# Shaping a nanobody against a Clostridium DUF3870 protein

An aspartate near the start of a helix, with acidic neighbours on either side, marks this site on the target, a DUF3870 domain-containing protein from Clostridium. The surrounding surface is mostly helical and mixes charged with hydrophobic side chains.

Target sequence: MKKDNIFITGYAKLPKGITASQLYGGEIVIGIILNRYSSRILDAECSFVTDTAKKYAKELLVNKDLNDIDEIIADVEDNYFGMAKKSFIAVLTNCYEKYRIMVDRR

The binder is a 121-residue nanobody that meets this surface with its loops CDR1, CDR2 and CDR3.

Starting design: QVQLQESGGGLVQAGGSLRLSCTYSGQTFIIIGMGWFRQAPGKERETVATIYWRRGRTQYADAVKGRFTISRDNAKDTVYLEMNSLKPEDTAVYYCASGSAGLYPELYKNWGQGTQVTVSS

The predicted pose of the binder on its target:
């Protein structure tokens, strides 16, 4: 029997020369727990270096609908000014694509 | 996979107009946004205009604001770039892309083959 809540991961390249790139092998990673039927995000953690950045990413994502990915990306574009901004957008799109392929099976 | 095909490029005099078309197909349910990008010889690929898929938010490079318009026609599975008041510096290969949203070309994963736009002075 399929569980309601699923775990998906996303990966993206980090900009060269930032501390996170050296700590995590050149990639940013995100883990997301979401309801497979409603696409609601229950929990998220991104491999940012500082606790403040990790908390910001979690708070930005929790309770959002992953199917509203364009609104999530727009929020990041408008309000996230960290060096890993592009990588954050990329890892989120990676998660969305994996989720859509799984649920649409097409 | 989303497949993209550009058309509508050509030679045009400065001050003229041109409309580019990008037809999309395949796994279109994964589209987050699309954009038009351009690359002149010896230069890096740059953003021209982008459109967010669900809400239709548009963004433009400063160099084309007020002259270019991005739009889409869902019935024809096509995104357009209307280019007005063309200048010689607009000469480039124009690409349609998908797989992301917003202003960063390096984040877009699916690219068309490009269509040449040449603006003569």
């Amino acid at each position: 029997m399929k569980k309601d809540n699923i775990f998906i991961t996303g990966y993206a390249k980090l900009p060269k020369g930032i501390t996170a790139s050296q700590l995590y092998g050149g990639e940013i990673v995100i883990g997301i727990i979401l309801n497979r039927y409603s696409s609601r995000i229950l929990d998220a953690e991104c491999s940012f270096v500082t606790d403040t950045a990790k908390k910001y990413a979690k708070e930005l994502l929790v309770n959002k609908d992953l199917n509203d990915i364009d609104e999530i990306i727009a929020d990041v574009e408008d309000n996230y000014f960290g060096m890993a901004k592009k990588s954050f957008i990329a890892v989120l799109t990676n998660c969305y694509e994996k989720y859509r392929i799984m649920v649409d099976r097409r | 996979q989303v497949q993209l095909q550009e058309s509508g490029g050509g030679l045009v005099q400065a001050g003229g107009s041109l409309r580019l078309s990008c037809t999309y197909s395949g796994q279109t349910f994964i589209i987050i946004g699309m954009g038009w990008f351009r690359q002149a010889p010896g230069k890096e690929r740059e953003t021209v205009a982008t459109i967010y898929w669900r809400r239709g938010r548009t963004q433009y490079a400063d160099a084309v604001k007020g002259r270019f318009t991005i739009s889409r026609d869902n019935a024809k599975d096509t995104v357009y770039l209307e280019m007005n008041s063309l200048k010689p510096e607009d000469t480039a290969v124009y690409y349609c892309a998908s797989g992301s949203a917003g202003l960063y070309p390096e984040l877009y994963k699916n690219w068309g083959q490009g269509t040449q736009v040449t603006v003569s002075s």

Residues are numbered sequentially along each chain, not by an antibody scheme. All structures, and all verdicts on whether binding rises, falls or holds, are computed rather than measured. Each trial modifies the reference, meaning the best design so far, and substitutions are always in the binder.

## Trial 1: Tyr52Trp/Leu107Gln

Tyr52 in CDR2 rests against target Asp70 and Ala74 and hydrogen-bonds to Glu77, while Leu107 in CDR3 lies against target Lys86 and Ile89. With Tyr52Trp/Leu107Gln, the predicted association seems to deteriorate sharply. No reliable bound structure emerges. The larger ring may crowd the helix, or glutamine may spoil a nonpolar contact.

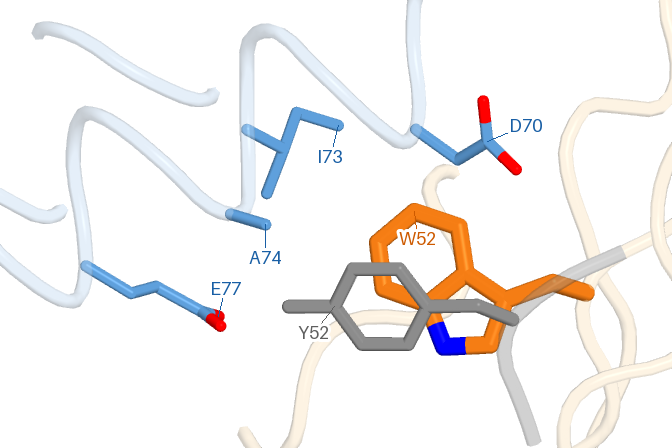
Tyr52Trp, with the old side chain gray, the new one orange, and target Asp70, Ile73, Ala74 and Glu77 blue. Each close-up shows one of several predicted models, with close polar atoms joined by dashes; the text counts only contacts that most of the models share.

## Trial 2: Tyr52Leu

Leucine replaces the same tyrosine, whose partners are target Asp70, Ala74 and Glu77. This variant is predicted to be a weaker binder than the reference. Leu52 reaches only Asp70, and binder Arg54, Arg57 and Gln59 lose polar links to target Asp70, Asp78 and Glu77, respectively. In this setting, nothing appears to compensate for the missing ring and hydroxyl.

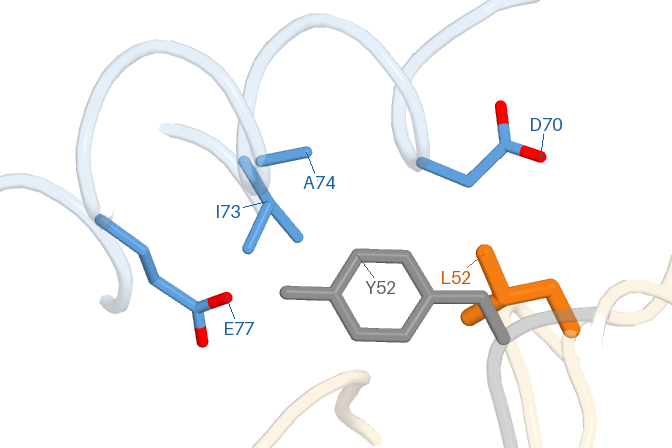
Tyr52Leu beside target Asp70, Ala74 and Glu77.

## Trial 3: Gly99Asp

Gly99 in CDR3 only grazes target Thr93 and Glu97. Following Gly99Asp, computed affinity decreases. Asp99 brushes Glu97, and CDR2 loses contacts with target Asp70, Ala74 and Asp78. Repulsion between the neighbouring carboxylates may nudge the binder out of position.

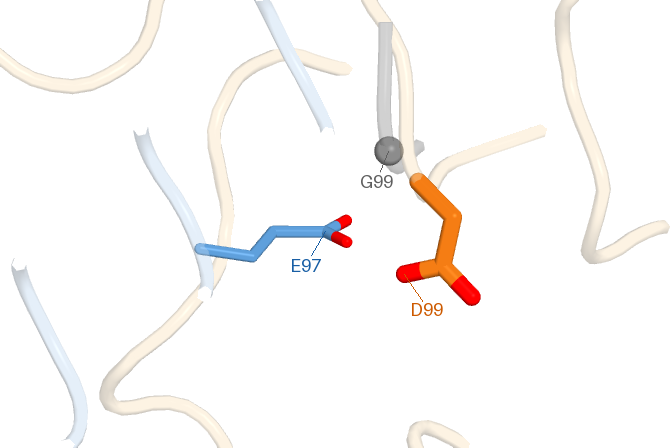
Gly99Asp near target Glu97.

## Trial 4: Tyr104Leu

Tyr104 in CDR3 leans on target Lys86 and Ile89. After Tyr104Leu, the modelled interface is plausibly far less stable, and the binder cannot be placed with confidence. Leucine is hydrophobic too, but probably lacks the reach and flat face needed to cover these side chains.

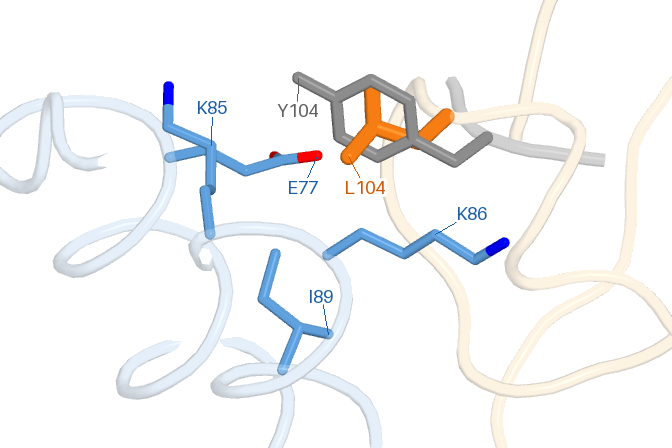
Tyr104Leu beside target Lys85, Lys86 and Ile89.

## Trial 5: Arg54Lys/Arg55Ser/Ser100Thr/Tyr104Phe

In CDR2, Arg54 bonds to the backbone of target Asn67 and pairs with Asp68, while Arg55 pairs with target Glu71. In CDR3, Ser100 skims target Ile89 and Thr93, and Tyr104 covers target Lys86 and Ile89. With all four substitutions in place, the target is predicted to be engaged better, and this design becomes the reference.

Lys54 keeps the Asp68 salt bridge, Ser55 still touches Glu71, and binder Trp53 joins them in backbone hydrogen bonding to target Asp70. Thr100 hydrogen-bonds to Thr93, and Phe104 also reaches target Lys85. These gains may outweigh the lost arginine contacts, though no single substitution can be credited.

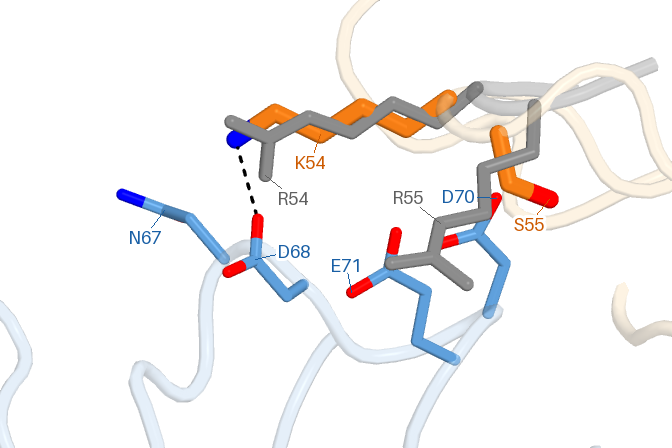
Arg54Lys/Arg55Ser beside target Asn67, Asp68, Asp70 and Glu71.

## Trial 6: Ile32Phe

Ile32 in CDR1 nestles among target Ile69, Asp70, Thr93 and Tyr96. With Ile32Phe, the computed association seems to deteriorate greatly. No dependable pose is found, but a rigid ring is probably too large for this niche between helices.

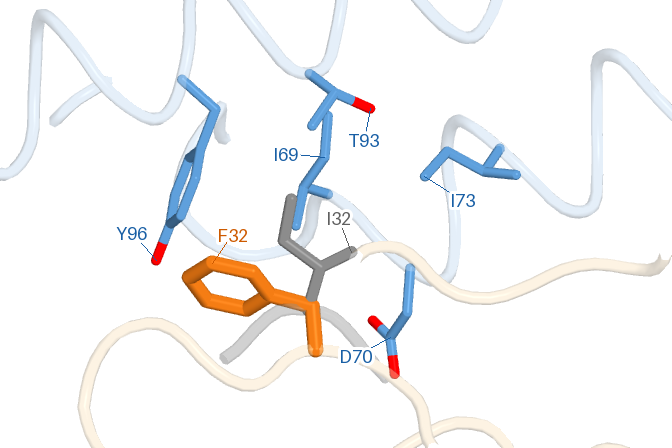
Ile32Phe among target Ile69, Ile73, Thr93 and Tyr96.

## Trial 7: Lys54Arg/Ser55Arg/Phe104Leu/Pro105Glu

Binder Lys54 and Ser55 meet target Asp68, Asp70 and Glu71. Phe104 spans target Lys85, Lys86 and Ile89, while adjacent Pro105 has no lasting partner. The variant is predicted to be a much weaker binder. The restored arginines form salt bridges and Glu105 stays unengaged, but Leu104 misses Ile89, and binder Ile32 and Trp53 lose Asp70. Given trial 4, removing the ring is the likeliest cause.

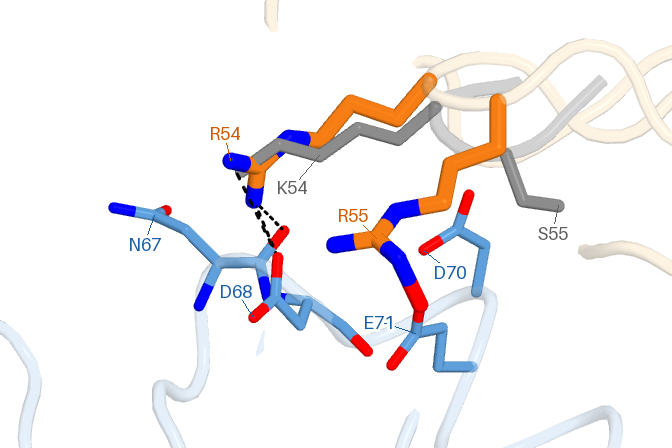
Lys54Arg/Ser55Arg facing target Asn67, Asp68, Asp70 and Glu71.

## Trial 8: Phe29Tyr/Lys54Asn/Gly102Arg/Leu107Asp

Phe29 in CDR1 contacts target Tyr96, Arg100 and Asp104, and Lys54 pairs with target Asp68. In CDR3, Gly102 grazes target Glu77, and Leu107 adjoins target Lys86 and Ile89. Following these substitutions, expected affinity decreases steeply. Without a trustworthy structure the cause is uncertain, although losing a salt bridge and putting a charge beside Ile89 could both be costly.

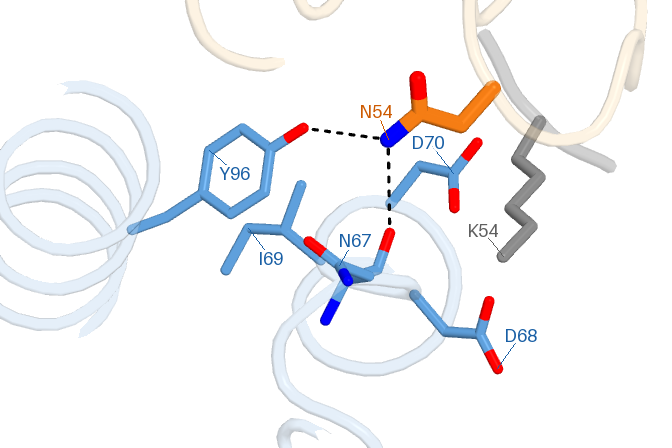
Lys54Asn near target Asn67, Asp68 and Asp70.

## Trial 9: Ala101Pro

Ala101 in CDR3 sits against target Ile73. After Ala101Pro, the modelled interface is plausibly much less stable. Proline still touches Ile73, but contacts shift elsewhere: binder Lys54 gains a bond to target Asn67, while Ile32 and Ser55 lose their packing against target Asp70 and Glu71. Proline restricts the backbone and lacks an amide hydrogen, so it may distort the loop.

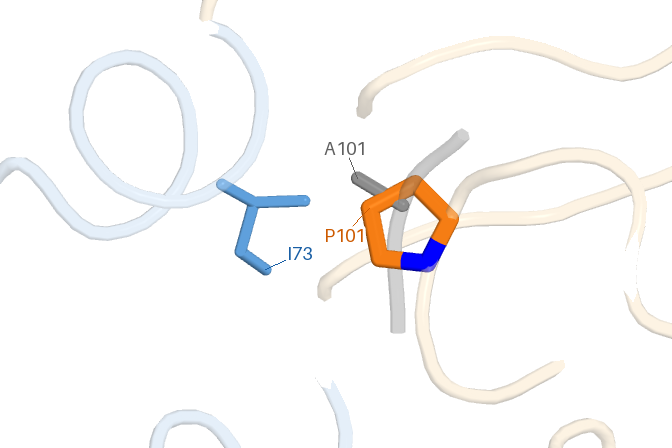
Ala101Pro against target Ile73.

## Trial 10: Ile30Leu

Ile30 in CDR1 makes only glancing contact with target Tyr96 and Arg100. With Ile30Leu in place, the target is engaged better in the prediction, and the substitution is carried forward. Leu30 settles against target Glu97. Moving the branch point away from the backbone probably improves the fit without adding bulk.

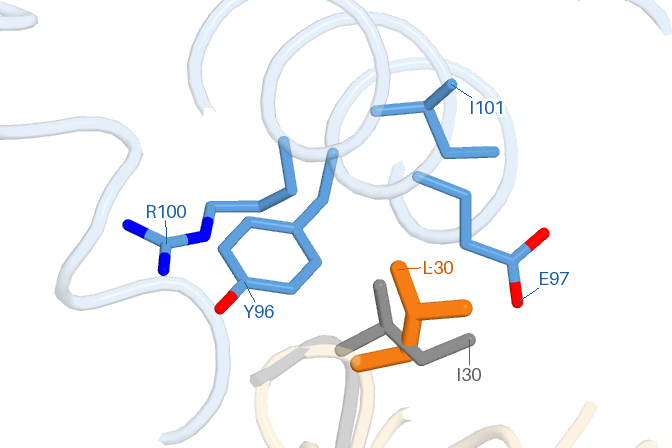
Ile30Leu beside target Tyr96, Glu97 and Arg100.

## Trial 11: Tyr52His/Thr100Val

Tyr52 now lies along target Asp70, Ile73 and Ala74 and bonds to Glu77, while Thr100 hydrogen-bonds to target Thr93. With Tyr52His/Thr100Val, the modelled association seems to deteriorate markedly. His52 bonds to Glu77 and the Asp70 backbone, but Val100 merely touches Thr93, and binder Leu103 loses its backbone bond to Glu77. Valine has threonine's shape without its hydroxyl, which may matter, though histidine could also contribute.

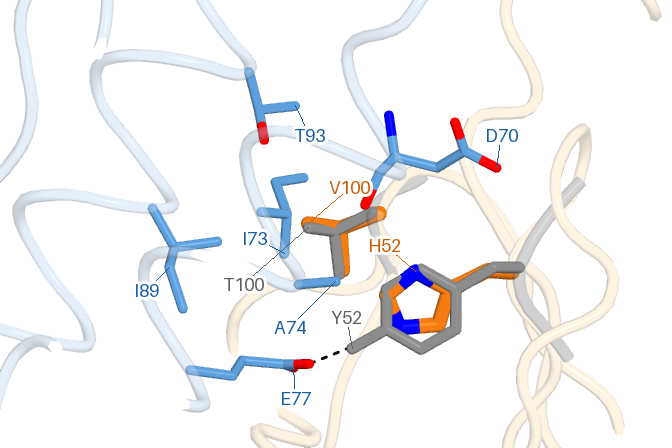
Tyr52His/Thr100Val with target Asp70, Glu77 and Thr93.

## Trial 12: Tyr52Leu/Leu103Thr

Both original residues hydrogen-bond to target Glu77, Tyr52 through its side chain and Leu103, in CDR3, through its backbone. The double variant is predicted to be a stronger binder and becomes the reference.

Thr103 keeps the backbone bond and adds a side-chain bond to Glu77, while Leu52 rests against target Asp70 and Glu71. Binder Arg57 switches its salt bridge from Asp78 to Glu71, Ser55 also bonds to Glu71, and Gln59 releases Glu77. Tyr52Leu alone fared worse in trial 2, so threonine may be replacing tyrosine's hold on Glu77, although the substitutions adopted in between could also matter.

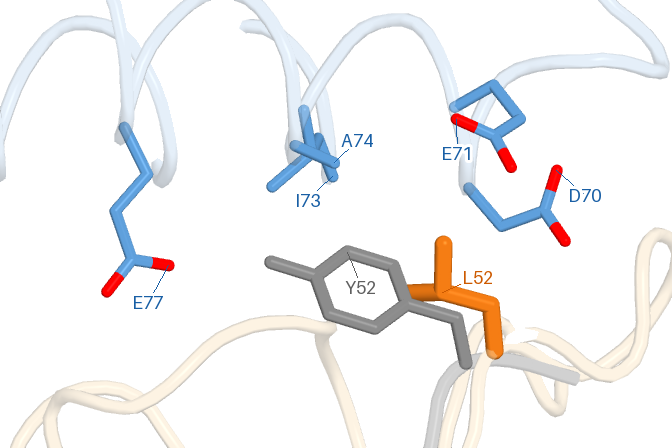
Tyr52Leu alongside target Asp70, Glu71 and Glu77.

## Trial 13: Ile32Asn/Lys54Asn/Thr100Phe/Leu107Gln

Ile32 fills its niche, which now includes target Ile73. Binder Lys54, Thr100 and Leu107 meet target Asp68, Thr93 and the Lys86 and Ile89 patch, respectively. Following these substitutions, predicted affinity decreases greatly, and no convincing complex is obtained. Amides replace hydrophobic and charged groups while a bulky ring replaces a hydrogen-bonding residue, and any of these could be responsible.

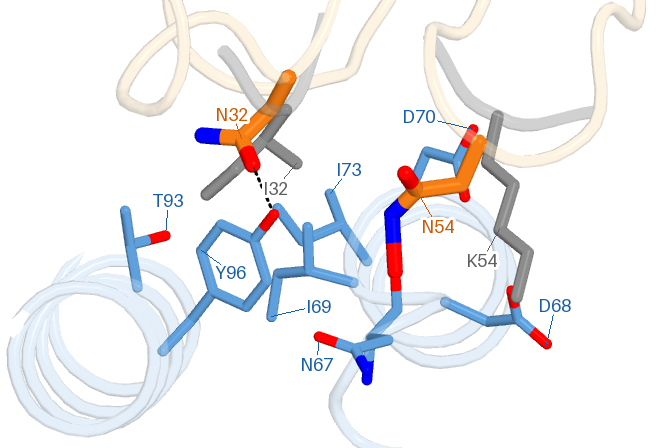
Ile32Asn/Lys54Asn among target Asp68, Ile69, Asp70 and Tyr96.

## Trial 14: Gly102Arg/Phe104Glu

Gly102 scarcely reaches target Glu77, whereas Phe104 covers target Glu77, Lys85, Lys86 and Ile89. After Gly102Arg/Phe104Glu, the computed interface is plausibly far less stable. Arg102 forms salt bridges with target Glu77 and Asp78, and Glu104 with Lys86, but the ring's contacts vanish, as does the hydrogen bond from binder Thr100. Charges are costly to strip of water, so the new pairs probably cannot repay the lost packing.

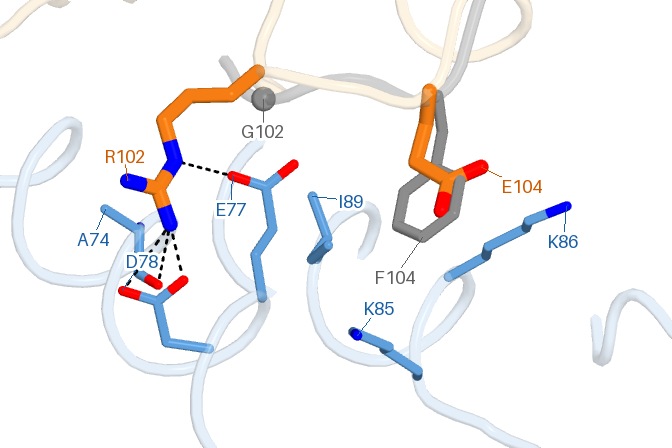
Gly102Arg/Phe104Glu facing target Glu77, Asp78, Lys86 and Ile89.

## Trial 15: Phe29Tyr/Glu106Trp

Phe29 lies against target Arg100, Ile101 and Asp104, and Glu106 in CDR3 forms a salt bridge with target Lys86. With both substitutions in place, the target is predicted to be engaged far worse. Tyr29 loses Arg100, Trp106 touches Lys86 without pairing with its charge, and binder Phe104 slips from target Lys85. Either the added hydroxyl or the missing carboxylate could explain this.

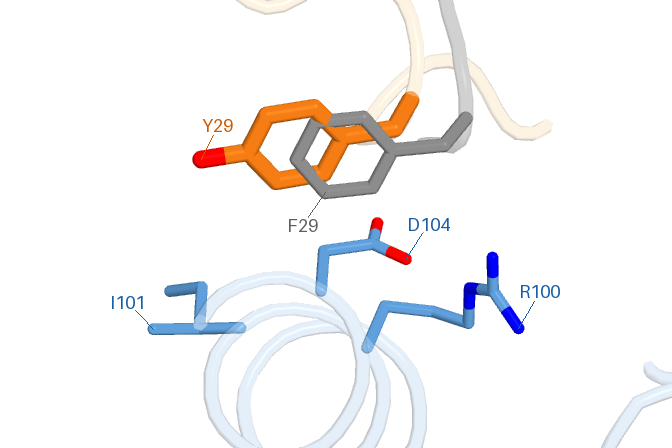
Phe29Tyr beside target Arg100, Ile101 and Asp104.

## Trial 16: Ile32Leu/Gly99Leu

Ile32 occupies the niche around target Ile69 and Tyr96, and Gly99 passes close to target Thr93 and Glu97. With Ile32Leu/Gly99Leu, the predicted association seems to deteriorate severely, leaving the pose unresolved. The niche may require isoleucine's exact shape, or position 99 may lack room for a side chain, which would also fit trial 3.

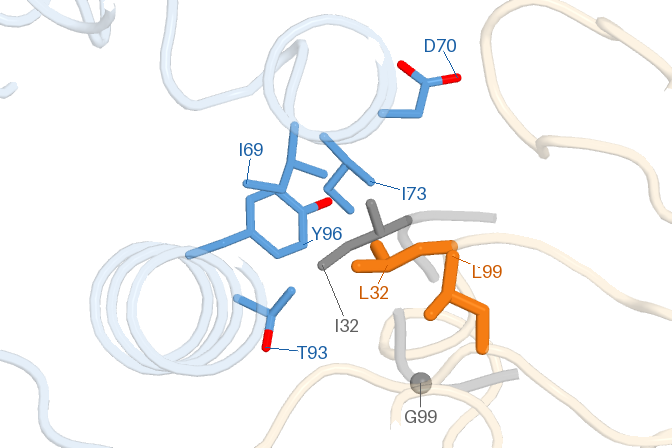
Ile32Leu/Gly99Leu near target Ile69, Ile73, Thr93 and Tyr96.

## Trial 17: Leu30Arg/Ser55Arg/Thr103Leu/Phe104Leu

Leu30 touches target Glu97, Ser55 and Thr103 hydrogen-bond to target Glu71 and Glu77, and Phe104 covers the patch around target Ile89. This variant is expected to be a far weaker binder than the reference. Its placement is too uncertain to show contacts. Phe104Leu is a suspect because leucine fared badly there alone, but the lost hydroxyls may add to the damage.

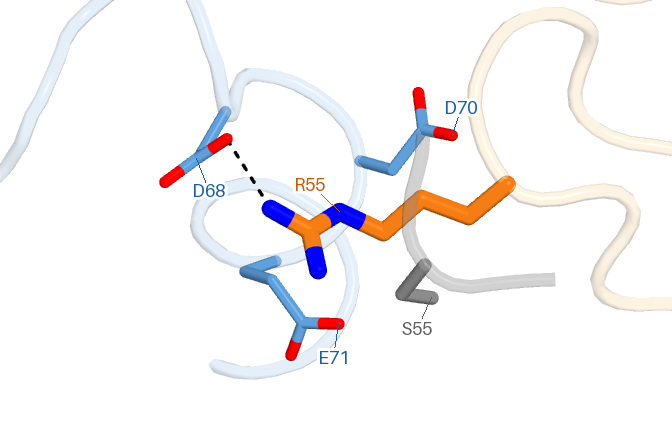
Ser55Arg facing target Asp68, Asp70 and Glu71.

## Trial 18: Leu30Ile/Leu52Tyr/Thr103Leu/Phe104Ile

Leu30 adjoins target Glu97 and Leu52 adjoins target Asp70 and Glu71, while Thr103 and Phe104 meet the surface from target Glu77 to Ile89. Following these substitutions, computed affinity decreases sharply. Tyr52 regains its Glu77 bond, but Ile30 leaves Glu97, Leu103 retains only its backbone bond, and Ile104 reaches only target Lys86. Undoing earlier gains probably compounds the loss of the ring.

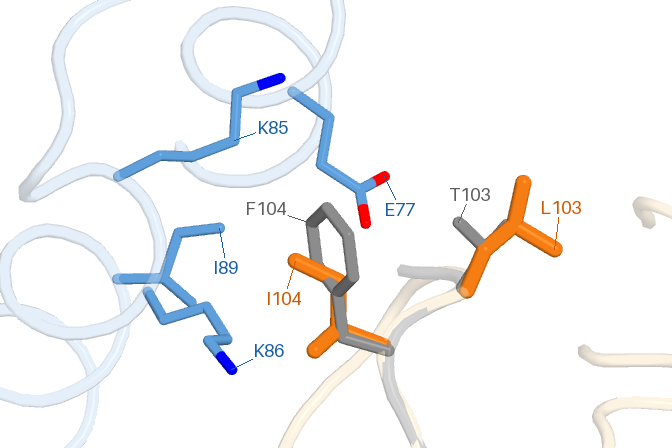
Thr103Leu/Phe104Ile beside target Glu77, Lys85, Lys86 and Ile89.

## Trial 19: Leu30Ile/Leu52Tyr/Ser55Arg/Thr103Gly

Leu30 contacts target Glu97, Leu52 and Ser55 contact target Asp70 and Glu71, and Thr103 holds target Glu77. After these substitutions, the modelled interface is plausibly much less stable. Tyr52 bonds to Glu77 and Arg55 pairs with Glu71, but Ile30 hardly meets the target and Gly103 offers only a backbone bond. Poorer packing and a more flexible CDR3 may be responsible.

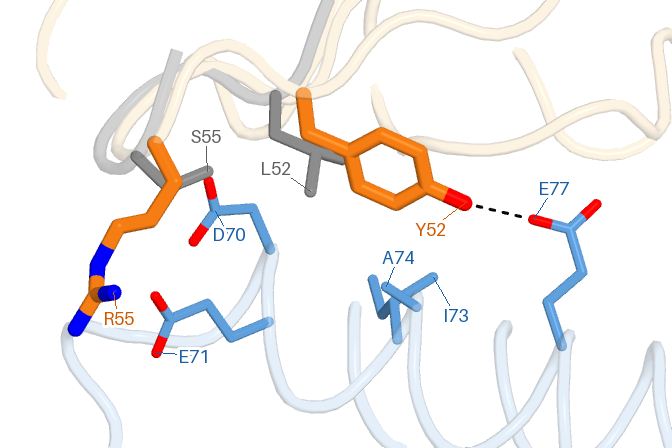
Leu52Tyr/Ser55Arg alongside target Asp70, Glu71, Ala74 and Glu77.

## The resulting design

The best design comes from trial 12 and is predicted to bind far better than the starting nanobody. It carries Ile30Leu/Tyr52Leu/Arg54Lys/Arg55Ser/Ser100Thr/Leu103Thr/Tyr104Phe.

Final sequence: QVQLQESGGGLVQAGGSLRLSCTYSGQTFLIIGMGWFRQAPGKERETVATILWKSGRTQYADAVKGRFTISRDNAKDTVYLEMNSLKPEDTAVYYCASGTAGTFPELYKNWGQGTQVTVSS

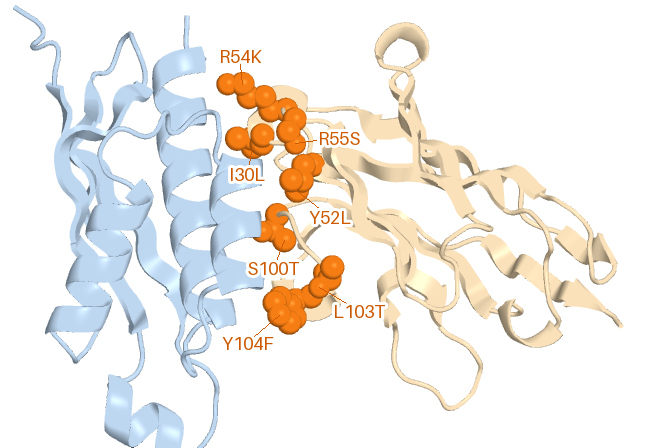
The final complex, with the target pale blue, the binder pale orange, and side chains that differ from the start as orange spheres.

## What this target wants from a binder

The predictions favor closely fitted hydrophobic anchors: Ile32 among target Ile69, Ile73, Thr93 and Tyr96, and an aromatic ring at binder position 104 over target Lys86 and Ile89. Binder Phe29, Leu30, Ala101 and Leu107 extend this packing, with Leu30 the only gain shown in isolation.

They also favor small hydrogen-bonding side chains, with binder Ser55, Thr100 and Thr103 meeting target Glu71, Thr93 and Glu77, while the CDR2 backbone holds target Asp70. Binder Lys54, Arg57, Glu106 and Lys109 complement the charges of target Asp68, Glu71, Lys86 and Glu97. Position 52 depends on context, since leucine is favored there only in the design that also has Thr103.

The predictions argue against aliphatic residues at binder position 104, extra bulk at 32, aspartate at 99 and proline at 101. On the less direct evidence of combined substitutions, they also discourage removing the threonine hydroxyls or trading fitted packing for additional salt bridges.